# Fitting a helical minibinder to a sheet on the CSF1 receptor

A β-sheet offers a binder little to grip. At this site, on an Ig-like C2-type domain of the human macrophage colony-stimulating factor 1 receptor, exposed leucines and a tryptophan lie among polar and charged groups. A binder must cover the greasy side chains without stranding their polar neighbours.

Target sequence: AYLNLSSEQNLIQEVTVGEGLNLKVMVEAYPGLQGFNWTYLGPFSDHQPEPKLANATTKDTYRHTFTLSLPRLKPSEAGRYSFLARNPGGWRALTFELTLR

Starting 70-residue minibinder: SDEAVERFMRRHPRPFRRLARRVRRLLREFRREGVELSPLEVLKMAINAVGAEEGRTAEAARLVALVQRQ

Structure prediction before any mutation:
């Protein structure tokens, strides 16, 4: 069993209020995922990302891309976000930090 | 610290009653794997993961907000 998470984006990003932003995580997993979710870790608000904003694009059976969309960034949406995935091989997380310009 | 996580869970036993065993298991797994997150950030992730598994995402979000106010 294996589970690997990566992103082509910098994990620490300077971002601008009012602009659109997408966080993308590439997942390689065998066997397939049993679960996944995004978490806002703070610190600026109590919001949590809505699950329906996550996209999955399958290039083959074992690779997927998940996207969290922030279409008009608010100051309260800055801070840290984590993507968590799991399969029989275990758990992995990838964490982004968004700092306001 | 790990002590902050334990103290928080002791002070809020009712919110965690239905989720506590699974959350504690996940906390152990994340620490064993050397995740580079603060203990309270790991707790938030564990709460949301269990909430997603059980279809209780609103309850999980509320508990994460409680952790965040610590």

Every structure here is computed, and every binding outcome is inferred from those models rather than measured.

At the start, the binder's helix 2 lies against target L84 and W91, helix 3 crosses target T39, L41 and S82, and helix 4 reaches the loop bearing target D46. Each design is built on and compared with the best so far, called the parent. Mutated positions always belong to the binder.

## F to M at position 30, E to D at 33, M to L at 45, A to I at 52

Against its parent, this design is probably the stronger binder. M30 keeps the phenylalanine's packing on target L84 and W91. D33 gives up a salt bridge to target R92 and makes backbone hydrogen bonds to target A93 and T95. In helix 3, L45 trades target A93 for L41, while the larger I52 rests on target N37, which alanine only grazed. The pose shifts, adding a backbone bond from binder R31 to target W91. No mutation can be credited alone, and all four enter the new parent.

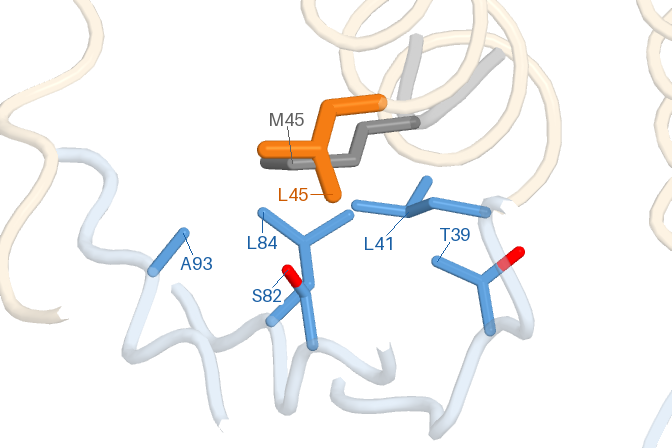
M to L at position 45 near target L41, S82 and A93, with the old side chain gray, the new one orange and target residues blue. Here and below, any dashes link polar atoms that lie close in one sampled model; a bond that most other predictions lack is treated as absent in the text.

## L to F at position 26, L to F at 37, S to D at 38, E to N at 53

The predicted effect is a large reduction in binding. In the parent, L26 and E53 touch target W91, loop residue L37 covers target L41 and T95, and S38 brushes target R80. The variant cannot be placed reliably, so no new contacts explain the loss. The parent stays.

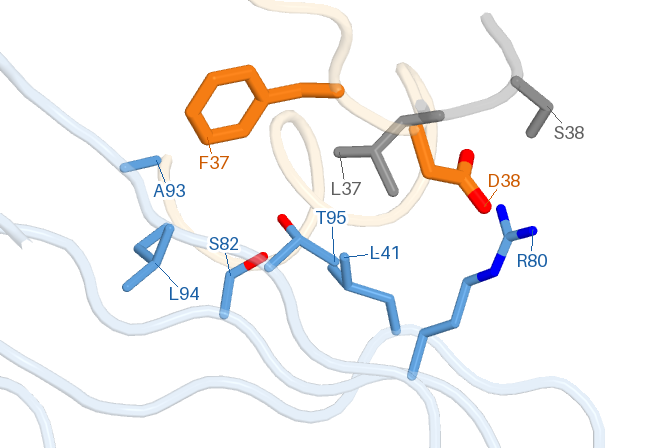
L to F at position 37 and S to D at 38, laid onto the parent's pose near target L41, R80 and T95.

## L to F at position 26, L to M at 45

With this pair, predicted affinity falls. Both side chains keep their partners and also reach target L84, but binder R31 loses its backbone bonds to target W91 and A93. Extra bulk over the sheet may displace helix 2, so more contact need not mean a better fit. Neither mutation is kept.

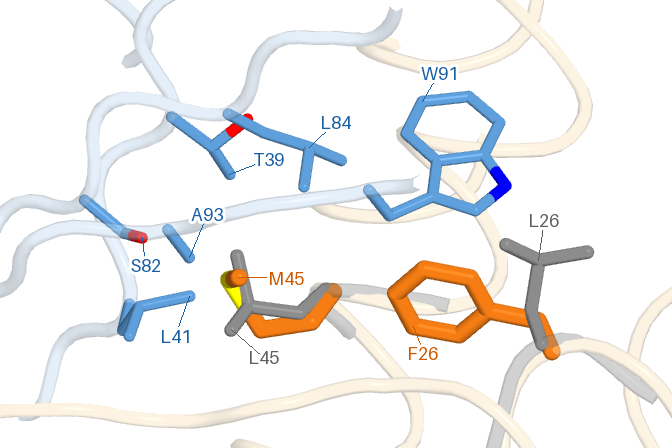
L to M at position 45 and L to F at 26, with target L41, S82, L84 and W91.

## R to Y at position 31, L to D at 45

The computed verdict is detrimental. Y31 holds none of the arginine's contacts with target W91, R92 and A93. D45 hydrogen-bonds to target S82 but leaves target L41 and lies against target L84. One hydrogen bond probably cannot repay the cost of stripping water from a carboxylate there. The parent is retained.

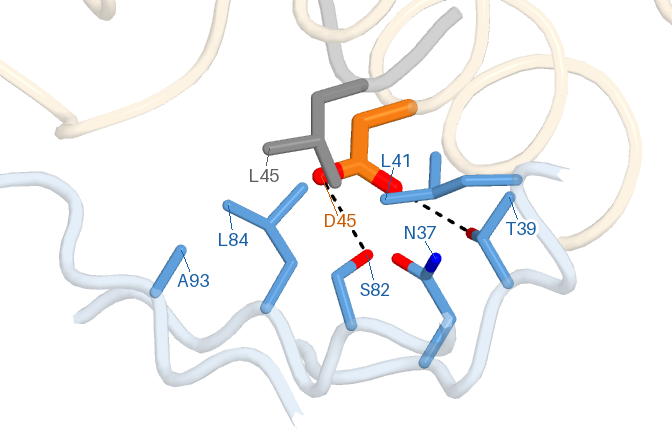
L to D at position 45, with target L41, S82 and L84.

## L to P at position 37, Q to R at 68

These mutations are predicted to be affinity-reducing. R68 replaces a hydrogen bond to the backbone of target P43 with a salt bridge to target D46. P37, however, abandons target L41 and T95, and in the shifted pose binder M30 leaves target W91. The lost hydrophobic cover may outweigh the new ion pair. Both are dropped.

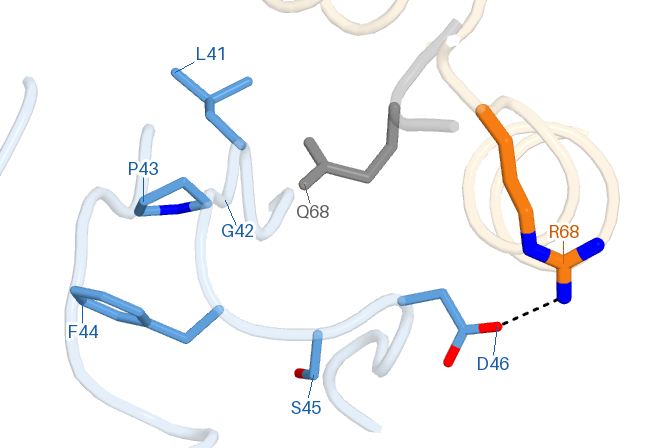
Q to R at position 68, with target P43, S45 and D46.

## M to F at position 30, D to E at 33, E to G at 36, V to I at 64

If these go ahead, the parent is expected to remain the better binder. F30 has the same partners as methionine, G36 preserves a backbone bond to target R80, and I64 only skims the surface. E33 leans on target R92 but loses the backbone bonds to target A93 and T95, while binder R31 loses its bond to target W91. A looser hold on that strand is a plausible cause, and the parent stands.

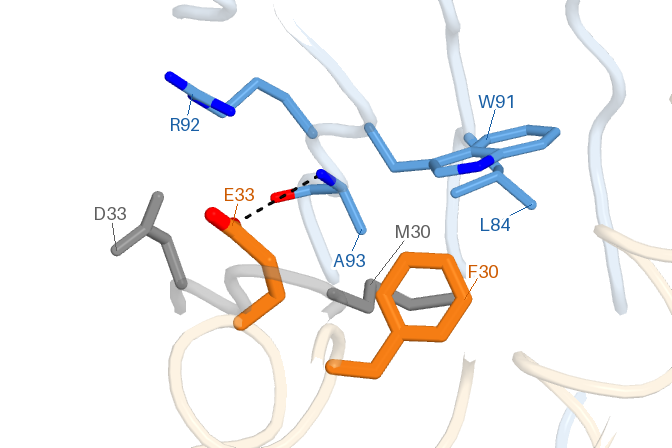
D to E at position 33 and M to F at 30 near target L84, W91 and R92, with the parent laid onto the new pose.

## E to W at position 41, I to M at 52, E to Y at 53, A to D at 65

This design is probably a far weaker binder than the parent. M52 and Y53 extend their contacts to target F36 and G35 respectively, and the pose shifts. W41 still touches target L41 and R80 but cannot form the salt bridge, while D65 puts a negative charge beside target D46. Both electrostatic changes look unfavourable. None is adopted.

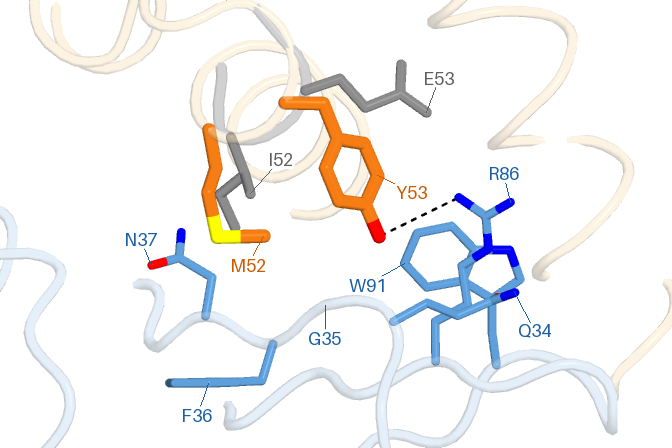
I to M at position 52 and E to Y at 53 near target G35, F36, N37 and W91, with the parent laid onto the new pose.

## V to L at position 42, K to E at 44

The modelled effect is to improve binding. Position 42 has no lasting target contact before or after, and E44 still lies on target L41 but loses the lysine's hydrogen bond to its backbone. These local contacts do not explain the gain.

The pose moves, however. Binder R31 releases target W91 and R92, while binder E29 and D33 form hydrogen bonds to target W91. The mutations may act indirectly, by reseating helix 2. Both pass into the new parent.

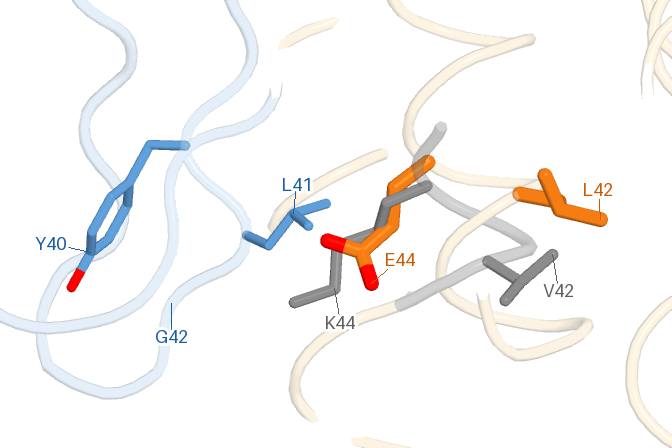
K to E at position 44 and V to L at 42, with target Y40, L41 and G42.

## L to M at position 26, D to S at 33, E to M at 41, R to N at 69

Here predicted affinity drops sharply. M26 and S33 both keep hold of target W91. But M41 forfeits the salt bridge to target R80, N69 forfeits the one to target D46, and binder N48 loses hydrogen bonds to target N37 and W38. Losing both ion pairs is a likely contributor. The parent is unchanged.

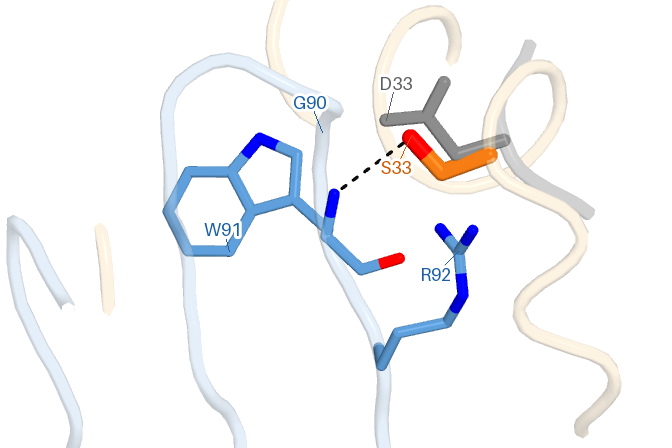
D to S at position 33, with target G90, W91 and R92.

## E to K at position 44, Q to H at 68

The modelled verdict is strongly detrimental. K44 regains its bond to the backbone of target L41, and H68 moves from target Y40 and L41 to P43 and S45. The pose shifts, and binder E29 and D33 lose their bonds to target W91. This fits the idea that position 44 influences the seating of helix 2, although histidine may share the blame. Neither is retained.

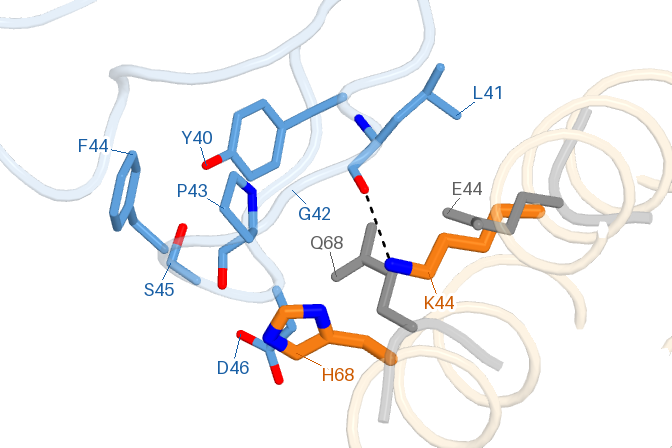
Q to H at position 68 and E to K at 44, with target Y40, L41, P43 and S45.

## L to Y at position 26, D to R at 33

This pair is computed to be strongly affinity-reducing. Both residues leave target W91: Y26 hydrogen-bonds to target R80, and R33 pairs with target D46, across the site. The binder has settled differently, and these new bonds apparently cannot replace its grip on target L84 and W91. The parent stays.

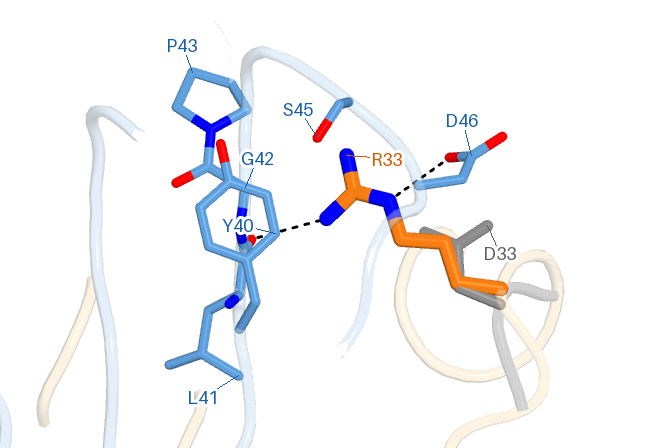
D to R at position 33 near target L41 and D46, with the parent laid onto the new pose.

## M to L at position 30, L to A at 42

With these in place, the parent is expected to be the better binder. L30 touches target W91 and R92 but no longer L84, and the bonds from binder E29 and D33 to target W91 disappear. A42, like leucine, has no stable target contact, so any effect it has is probably on the binder's own packing. Both are set aside.

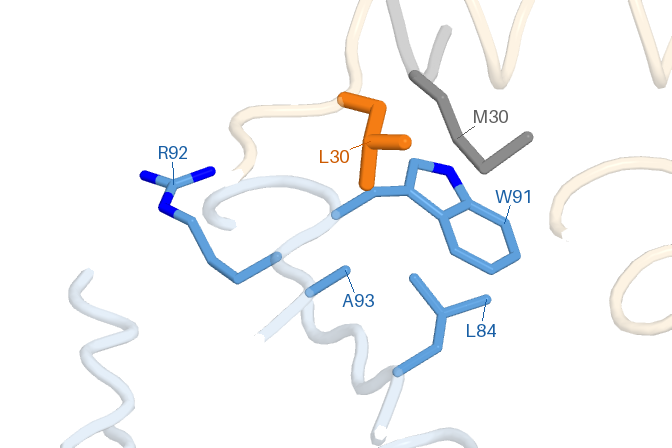
M to L at position 30, with target L84, W91 and R92.

## L to I at position 45, I to K at 52, Q to M at 68, R to M at 69

Relative to the parent, this variant probably binds much more weakly. I45 keeps the leucine's partners and adds target S82, and K52 hydrogen-bonds to target N37 and W38. Neither methionine engages the target, so helix 4 loses its bond to target Y40 and its salt bridge to target D46. That detachment may dominate, and the design is discarded.

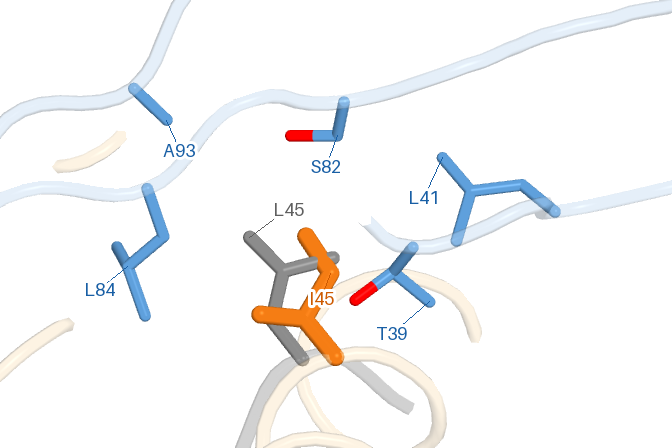
L to I at position 45, with target T39, L41, S82 and L84.

## D to E at position 33, S to D at 38, E to K at 44, I to L at 47

The predicted effect is to reduce binding. Positions 38 and 47 remain off the interface, and K44 again bonds to the backbone of target L41. The longer E33 pairs with target R92 instead of holding target G90 and W91, and binder V35 also leaves that tryptophan. Once more, a new salt bridge accompanies a poorer prediction. The parent remains.

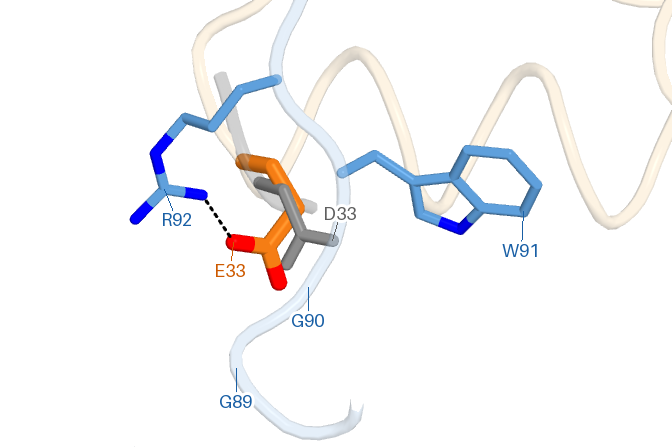
D to E at position 33, with target G90, W91 and R92.

## D to W at position 33, E to Y at 41, N to T at 48, Q to F at 68

Computed affinity falls far below the parent's, and no trustworthy pose emerges. The original residues make polar bonds to target W91, R80, N37, T39 and Y40, among others. Replacing them with three aromatic rings and a shorter threonine probably dismantles that network, though the new contacts are unknown. None is kept.

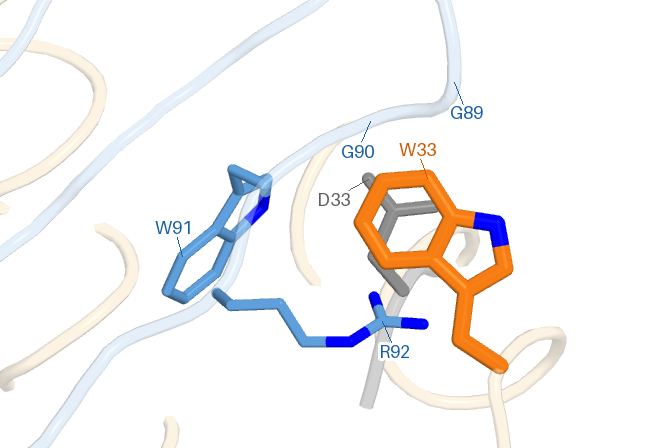
D to W at position 33, with target G90, W91 and R92.

## A to Q at position 65, Q to R at 68

The predicted verdict is unfavourable. Q65 rests on target D46 as alanine does. R68 keeps the contacts with target Y40 and L41 and adds a bond to the backbone of target S45. The contacts do not explain the decline, and the parent is kept.

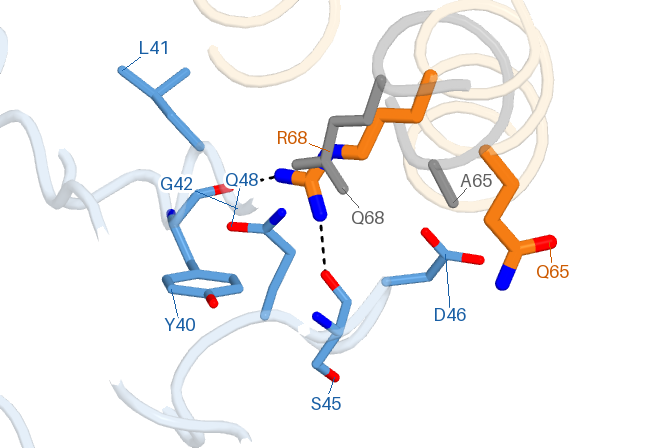
Q to R at position 68 and A to Q at 65, with target Y40, L41, S45 and D46.

## What this target asks of a binder

The best design carries M30, D33, L42, E44, L45 and I52. It is predicted to bind far better than the starting sequence, with a confidently modelled interface.

Final sequence: SDEAVERFMRRHPRPFRRLARRVRRLLREMRRDGVELSPLELLELAINAVGIEEGRTAEAARLVALVQRQ

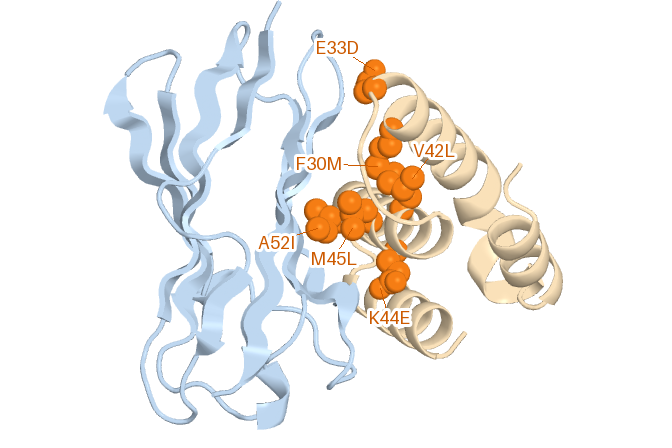
The final complex, with the target pale blue, the binder pale orange and side chains that differ from the start as orange spheres.

Since mutations came in groups, individual preferences are inferences. The predictions favor aliphatic or methionine side chains over the sheet: binder L26, M30 and V35 around target W91, L45 across target T39, L41 and L84, L37 on target T95, and I52 on target N37.

They also favor well-placed polar groups. Binder E29 and the short D33 hydrogen-bond to target W91, N48 to target N37, W38 and T39, and Q68 to the backbone of target Y40. Binder E41 and R69 complement target R80 and D46. The L42 and E44 pair appears to help indirectly.

The predictions argue against aromatic rings at binder positions 26 and 68, charge at 45, proline at 37, an acid facing target D46, and removal of the salt bridges at 41 and 69. An added contact seems worth little here if it unseats the binder from target W91.